# Designing a minibinder against YtxJ

The target is the bacillithiol system redox-active protein YtxJ from Planococcaceae.

Target sequence: MKQLKTVDDWYDVLNEAEHRPLILFKFSATCVASASAYKEMNELKSDLPIYLIIVQNARDVSNAIEADLGVRHESPQVLIMNSGRAIWQATHYKIKAKAIDQAIEQYVQ

Starting minibinder sequence: NREQRVGSLPRLIVYILRKYVEKNGSENAEEIEEVAEKLESASPKNTEEIVKYMEILAKYDEKARELLERFKEVISQ

Backbone model:
Amino acid sequence: MKQLKTVDDWYDVLNEAEHRPLILFKFSATCVASASAYKEMNELKSDLPIYLIIVQNARDVSNAIEADLGVRHESPQVLIMNSGRAIWQATHYKIKAKAIDQAIEQYVQ
Amino acid sequence: NREQRVGSLPRLIVYILRKYVEKNGSENAEEIEEVAEKLESASPKNTEEIVKYMEILAKYDEKARELLERFKEVISQ
């Protein structure tokens, strides 16, 4: 997983998402569900890039993502991006490796 | 998602051009910045004005031209 630390990093990723699918993972160390979500994200079978946002250290990045995608912020949160849009999400304990791999197969060509 | 794309695509174009100018310089840097500021101030409801400014910026960068075309697709839906 590659970490986004700045808003500039986010716009590089948003530009990449115009051309290829990718995964955003918002993580909060203070949320109990984040440990479970982190384990699930390490169990994905997919080759898609995964970009990590540690919300406590990158609130401006989290805010920019919410504004640009129009998706309400949650923590933990996983977003699948395709063609510059968030096309699928899961939050909290719904973040499961199997669910994400199925969503990739269903929504990403 | 149309409303989100109408907002995010102009912001992405502005980011791309400002980053290019900061890194590489440009004989057109002053014009690029002036148009970028106008684009940032434009109402998201005024898509005709947004397209006008994006077309000016698209003259300077191929990625900006691609994003302009995607913006036009979004507003035509």
């Amino acid at each position: 997983m590659k970490q986004l630390k700045t808003v500039d990093d986010w716009y590089d990723v948003l530009n990449e998402a115009e051309h290829r699918p990718l995964i955003l993972f918002k993580f909060s160390a203070t949320c109990v569900a984040s440990a479970s979500a982190y384990k699930e994200m390490n169990e994905l079978k997919s080759d898609l890039p995964i970009y990590l946002i540690i919300v406590q250290n990158a609130r401006d990045v989290s805010n920019a993502i919410e504004a640009d995608l129009g998706v309400r912020h949650e923590s933990p949160q996983v977003l699948i991006m395709n063609s510059g849009r968030a096309i699928w999400q899961a939050t909290h304990y719904k973040i499961k490796a199997k669910a994400i791999d199925q969503a990739i197969e269903q929504y990403v060509q | 998602n149309r409303e989100q794309r109408v907002g995010s695509l102009p912001r992405l174009i502005v980011y791309i051009l400002r980053k290019y100018v900061e890194k590489n310089g440009s004989e057109n840097a002053e014009e690029i910045e002036e148009v970028a500021e106008k684009l940032e101030s434009a109402s998201p409801k005024n898509t005709e004005e947004i397209v006008k400014y994006m077309e000016i910026l698209a003259k300077y960068d191929e990625k900006a031209r691609e994003l302009l075309e995607r913006f036009k697709e979004v507003i035509s839906q």

All structures and changes in binding described here come from computational prediction, not from laboratory measurement.

## Trial 1: Q4S, Y15F and R70Y

Together, Q4S, Y15F and R70Y are predicted to be harmful relative to the starting design, which serves as the reference. Before the change, the binder's Gln4, in helix 1, rests against the target's Leu69 and Gly70. Tyr15, further along that helix, packs against the target's Asp8 and Tyr11 and hydrogen bonds to the Asp8 backbone and to Asp12. Arg70, in binder helix 4, forms a salt bridge with the target's Glu18 and a hydrogen bond to its backbone.

The variant cannot be placed on the target with confidence. Phenylalanine lacks the hydroxyl of Tyr15, tyrosine lacks the charge of Arg70, and serine is shorter than Gln4. Any of these could matter, and the trial does not separate them. None is kept.

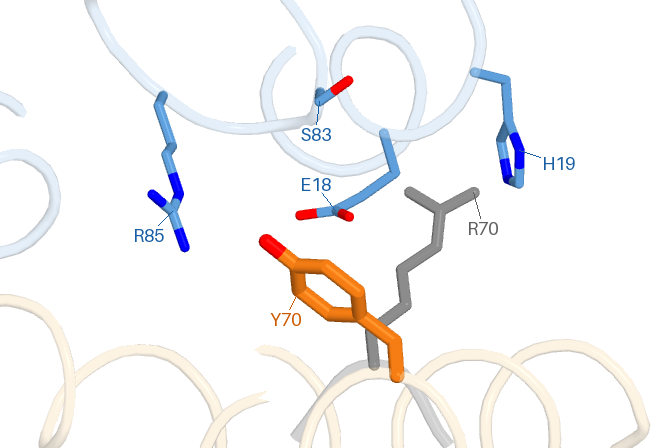
R70Y, laid onto the reference pose near the target's Glu18, His19, Ser83 and Arg85, with the old side chain in gray, the new one in orange and target residues in blue. Throughout, dashed lines are the polar contacts of just the one model drawn; the text counts only contacts that most of the models share.

## Trial 2: R70M

On its own, R70M is expected to hurt binding. Methionine is long and flexible like arginine, but it is neutral and its side chain cannot donate a hydrogen bond. It can therefore replace neither the salt bridge to the target's Glu18 nor the bond to that residue's backbone. No reliable pose emerges, which suggests that reach alone is not enough here. The reference keeps Arg70.

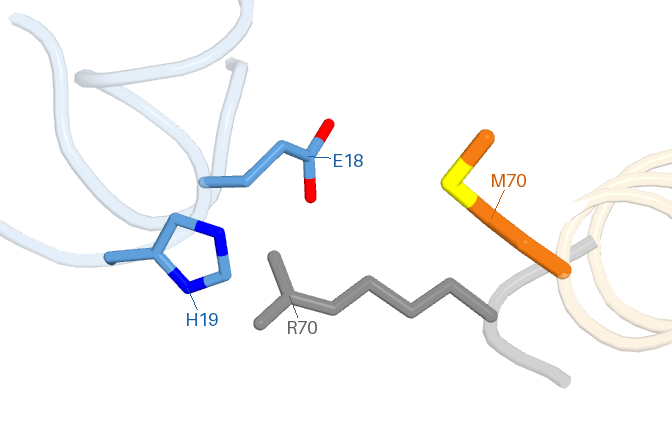
R70M beside the target's Glu18 and His19.

## Trial 3: L12Y

L12Y is predicted to be harmful. In the reference, Leu12 of binder helix 1 lies against Tyr11 and Asn15 on a target helix. With tyrosine in its place, the model is unsure how the proteins meet. A plausible reading is that a long, rigid ring fits poorly where a compact aliphatic side chain sits between the helices. Leu12 stays.

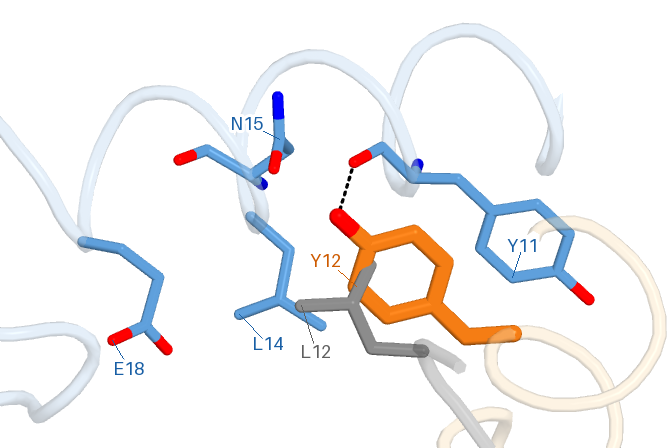
L12Y with the target's Tyr11, Leu14, Asn15 and Glu18.

## Trial 4: R70L

The prediction for R70L is that it hurts. Leucine offers only a branched hydrocarbon to the target's acidic Glu18, and the variant has no dependable docking position. Since methionine also does worse than arginine, the likely common cause is the loss of a positive, hydrogen-bonding group at binder position 70. The mutation is dropped.

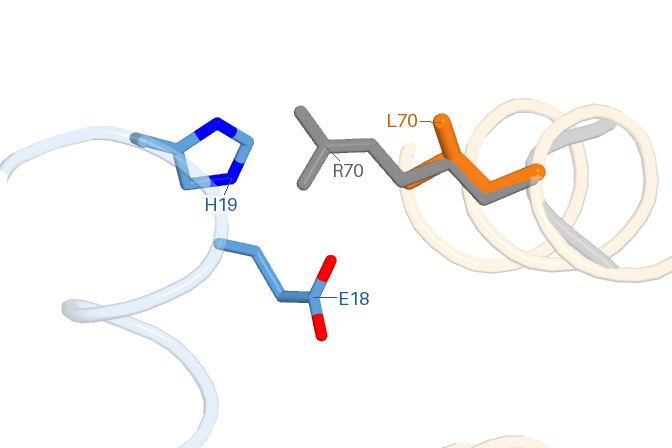
R70L, laid onto the reference pose next to the target's Glu18 and His19.

## Trial 5: R11N

Replacing the binder's Arg11 with asparagine, R11N, is expected to hurt. This helix 1 arginine makes a salt bridge with the target's Asp68. Asparagine can form hydrogen bonds, but it is uncharged and much shorter. The placement of the variant is uncertain, consistent with the charge pair helping to hold helix 1 in position. The starting design remains the reference.

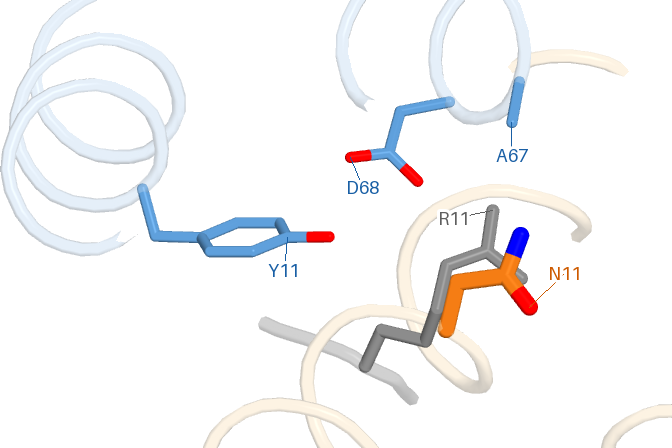
R11N near the target's Tyr11, Ala67 and Asp68.

## Trial 6: K63E

K63E, a charge reversal in binder helix 4, is predicted to be helpful. Lys63 only grazes the target's Asn15, whereas Glu63 forms a hydrogen bond with it. Elsewhere, the binder's Leu12 loses its packing against the target's Tyr11.

A carboxylate is a good acceptor for an asparagine amide, and the new bond probably accounts for the gain. Although this face of the target carries several acidic residues, the immediate partner appears to matter more here than overall charge. The K63E design becomes the reference.

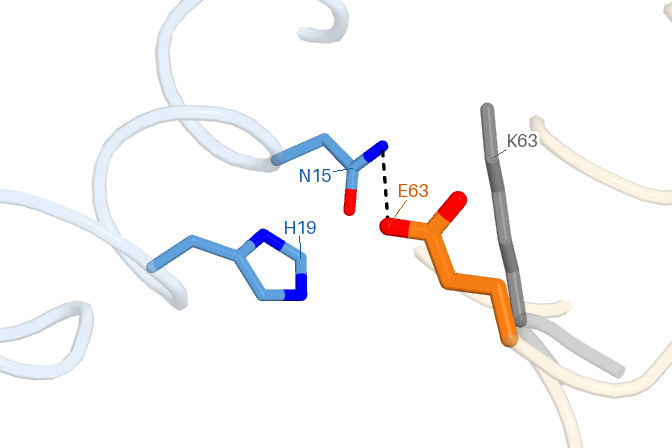
K63E alongside the target's Asn15 and His19.

## Trial 7: L9W

L9W is expected to hurt badly. Leu9, in binder helix 1, has only marginal contact with the target's Glu18, yet the tryptophan variant yields no trustworthy pose. So small a contact does not explain so large an effect. The indole may crowd the interface or disturb the packing of the binder's own helices. Leu9 is retained.

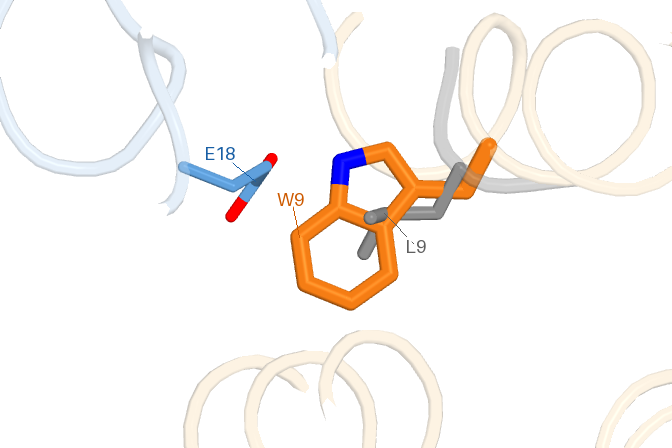
L9W and the target's Glu18.

## Trial 8: Y15H

The mutation Y15H is predicted to help. Like the tyrosine it replaces, the binder's His15 packs against the target's Asp8 and Tyr11 and hydrogen bonds to Asp12, although the bond to the Asp8 backbone disappears. Other helix 1 residues gain contacts: Gln4 meets the target's Asp68, Arg11 hydrogen bonds to the target's Tyr11, and Leu12 packs against that tyrosine again.

Histidine keeps a flat ring and a hydrogen-bond donor in a smaller side chain. This may let the whole helix settle more closely, outweighing the lost bond. Y15H joins K63E in the reference.

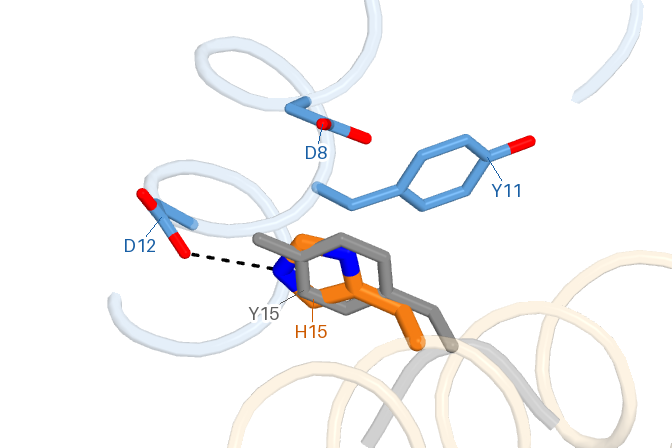
Y15H among the target's Asp8, Tyr11 and Asp12.

## Trial 9: V35A

V35A is predicted to be harmless, with no clear benefit. Position 35 lies in binder helix 2, and neither valine nor alanine makes a lasting contact with the target. The result fits a position outside the interface, though it does not establish how well the binder's fold tolerates the smaller residue. The reference is unchanged.

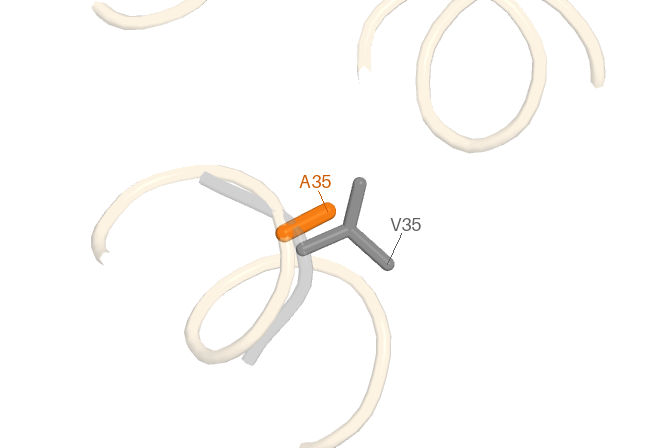
V35A, with no target residue close enough to be drawn.

## Trial 10: L9R

L9R is predicted to be strongly harmful. The binder's Leu9 lies at the edge of contact with the target's Glu18, so an arginine might in principle offer a salt bridge, but the model finds no convincing arrangement of the complex.

Arginine and tryptophan differ greatly in chemistry, yet both are larger than leucine and both fare much worse. Limited room, or a structural role for leucine within the binder, would fit both results. Neither is demonstrated, and the mutation is discarded.

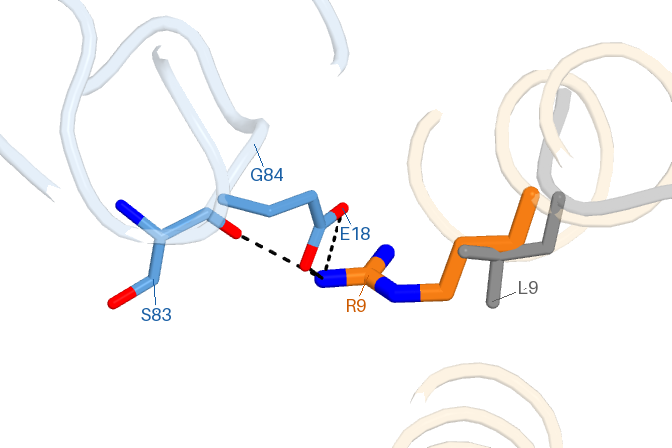
L9R near the target's Glu18, Ser83 and Gly84.

## Trial 11: Q4A

Q4A is expected to help substantially. In the reference, the binder's Gln4 spreads across the target's Asp68, Leu69 and Gly70, where a helix runs into a loop. Ala4 touches only Leu69. Meanwhile, the binder's Asn1 comes to rest on the target's Gly70, and Arg5 gains packing against the target's Gly84.

Trimming the glutamine may allow the binder's N-terminal end to approach more closely, and alanine also favors a helical backbone. A residue can evidently make fewer contacts itself while its neighbors gain. The serine tried here in trial 1 is also small, but its effect is confounded by the accompanying mutations. Q4A is carried into the reference.

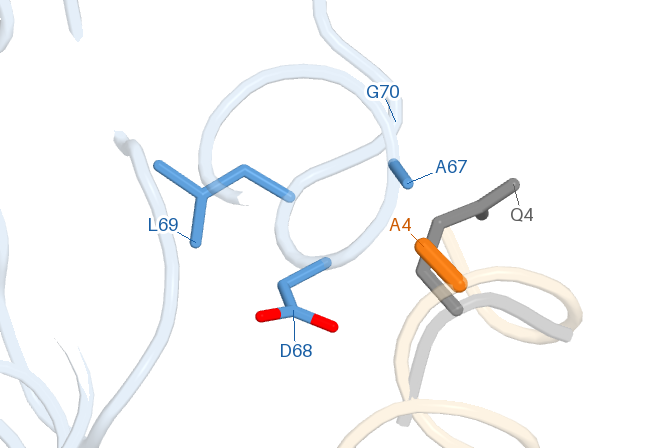
Q4A facing the target's Ala67, Asp68, Leu69 and Gly70.

## Trial 12: S8A, I13T and R70K

As a set, S8A, I13T and R70K are predicted to be helpful. In binder helix 1, Ala8 packs against the target's Asp68 just as Ser8 does, and position 13 has no persistent target contact as either isoleucine or threonine. In helix 4, Lys70 preserves the salt bridge and backbone hydrogen bond to the target's Glu18, while giving up arginine's packing against it. The binder's Arg5 also gains a hydrogen bond to the backbone of the target's Gly84.

Lysine supplies the charge and donor group that methionine and leucine lack, which probably explains why it is tolerated. The improvement cannot be assigned to any single mutation, and all three enter the reference.

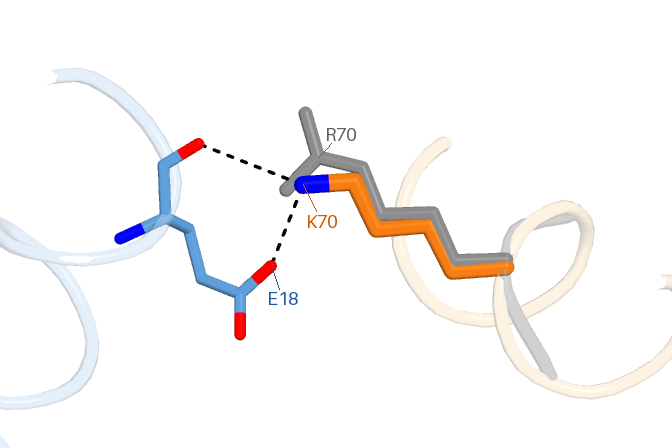
R70K with the target's Glu18.

## Trial 13: E66A

E66A is expected to make essentially no difference. Glu66, in binder helix 4, just brushes the target's His19, and alanine has no stable contact at all. That fringe interaction seems to contribute little, unlike the hydrogen bond made by nearby Glu63. The reference keeps Glu66.

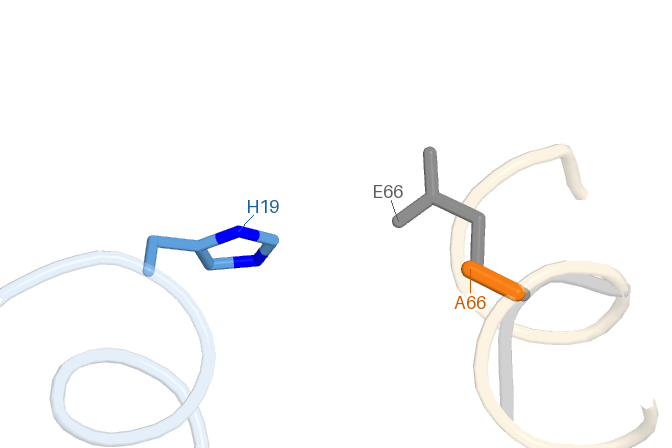
E66A next to the target's His19.

## Trial 14: R5I

R5I is predicted to hurt. Arg5, in binder helix 1, forms a salt bridge with the target's Glu18, hydrogen bonds to the backbone of the target's loop residues Ser83 and Gly84, and packs against Gly84 and Arg85. It does so despite lying close to the like charge of Arg85.

Ile5 retains only the packing against Arg85. The binder's Leu12 loses contact with the target's Glu18, and Lys70 shifts its backbone hydrogen bond from Glu18 to the target's Ser83. Removing the like-charge pairing apparently does not compensate for the lost polar network, so Arg5 stays.

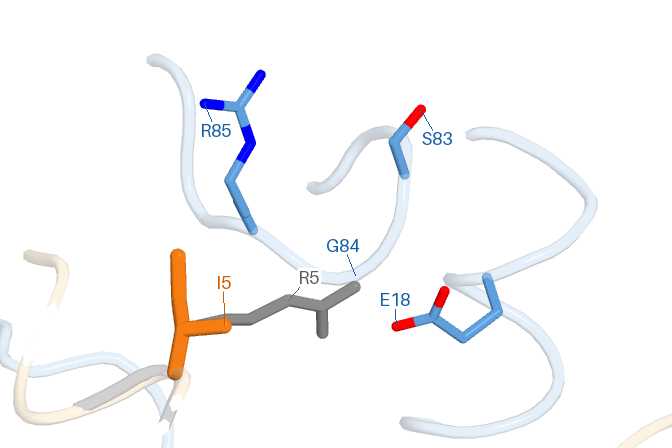
R5I among the target's Glu18, Ser83, Gly84 and Arg85.

## Trial 15: L67V

The prediction for L67V is that it is harmless but no improvement. Leu67, in binder helix 4, leans on the target's Glu18, and the shorter valine no longer holds that contact. The binder's Leu12 also loses packing against the target's Leu14 and Glu18, as does the binder's Ile16 against Asn15. These losses would suggest a cost, so the contacts do not explain the unchanged outcome. Leu67 remains in the reference.

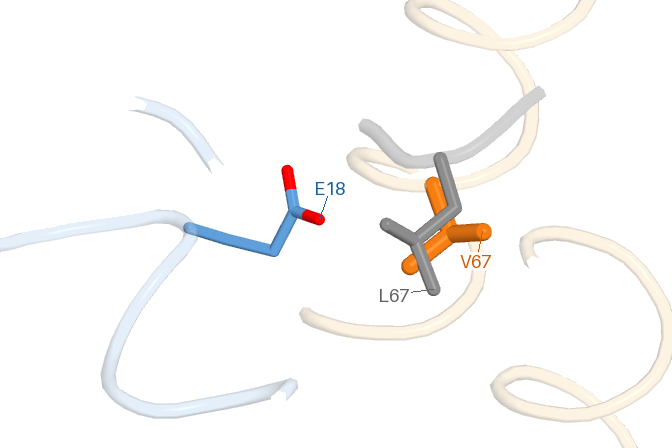
L67V beside the target's Glu18.

## Trial 16: R5K

R5K is expected to be very harmful, even though it conserves the charge. The binder's Lys5 keeps the salt bridge to the target's Glu18 and the hydrogen bond to the Gly84 backbone. It loses the bond to the Ser83 backbone and the packing against Gly84 and Arg85, while the binder's Lys70 gains packing against Glu18.

Arginine's broad, flat guanidinium can donate hydrogen bonds in several directions while lying against a surface, and neither lysine nor isoleucine reproduces that combination. This may be why both fall short, although the contacts do not explain why lysine suffers more. The mutation is not kept.

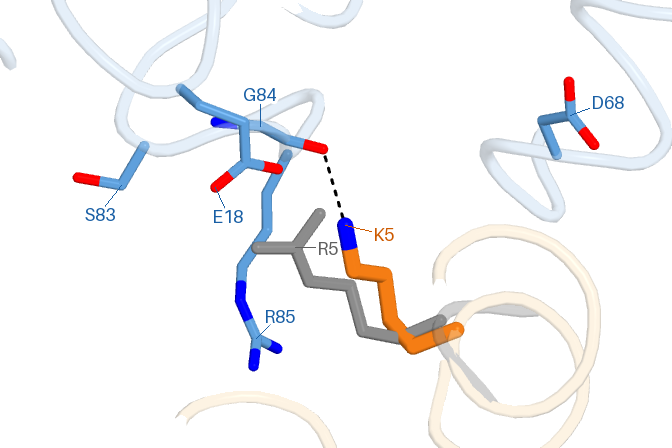
R5K with the target's Glu18, Asp68, Ser83, Gly84 and Arg85.

## The final design

The best design is the one from trial 12, carrying Q4A, S8A, I13T, Y15H, K63E and R70K. Its interface is modelled with confidence, and it is predicted to bind far better than the starting design.

Final sequence: NREARVGALPRLTVHILRKYVEKNGSENAEEIEEVAEKLESASPKNTEEIVKYMEILAKYDEEARELLEKFKEVISQ

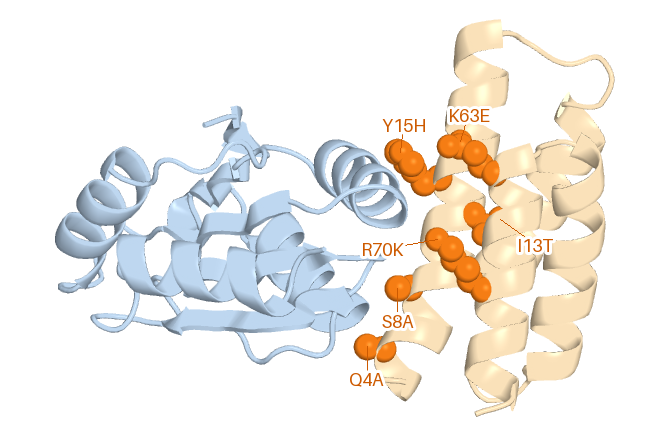
The whole final complex, with the target in pale blue, the binder in pale orange and the side chains that differ from the start as orange spheres.

## What this target wants from a binder

The predictions favor an interface led by binder helix 1 and supported by helix 4, with positive side chains meeting the target's acids. Binder position 5 favors arginine specifically, linking the target's Glu18 to the backbone of Ser83 and Gly84. Position 70 favors a positive donor for Glu18, with either arginine or lysine serving. Arg11 pairs with the target's Asp68 and hydrogen bonds to its Tyr11. The binder's Lys19 pairs with the target's Asp12, although no trial tests its importance.

Around these charges, modest side chains are favored. Alanine at binder position 4 suits the target's Leu69, and alanine at position 8 is compatible with Asp68, though not tested alone. Leucine at position 12 fits against the target's Tyr11, Leu14, Asn15 and Glu18. Histidine at position 15 provides a compact polar ring for the target's Asp8, Tyr11 and Asp12, and glutamate at position 63 provides an acceptor for its Asn15.

The predictions argue against replacing Arg5, even with lysine, against neutral substitutions like those tried at binder positions 11 and 70, and against bulkier residues at positions 9 and 12. Binder positions 35, 66 and 67 tolerate the smaller side chains tried, but gain nothing from them.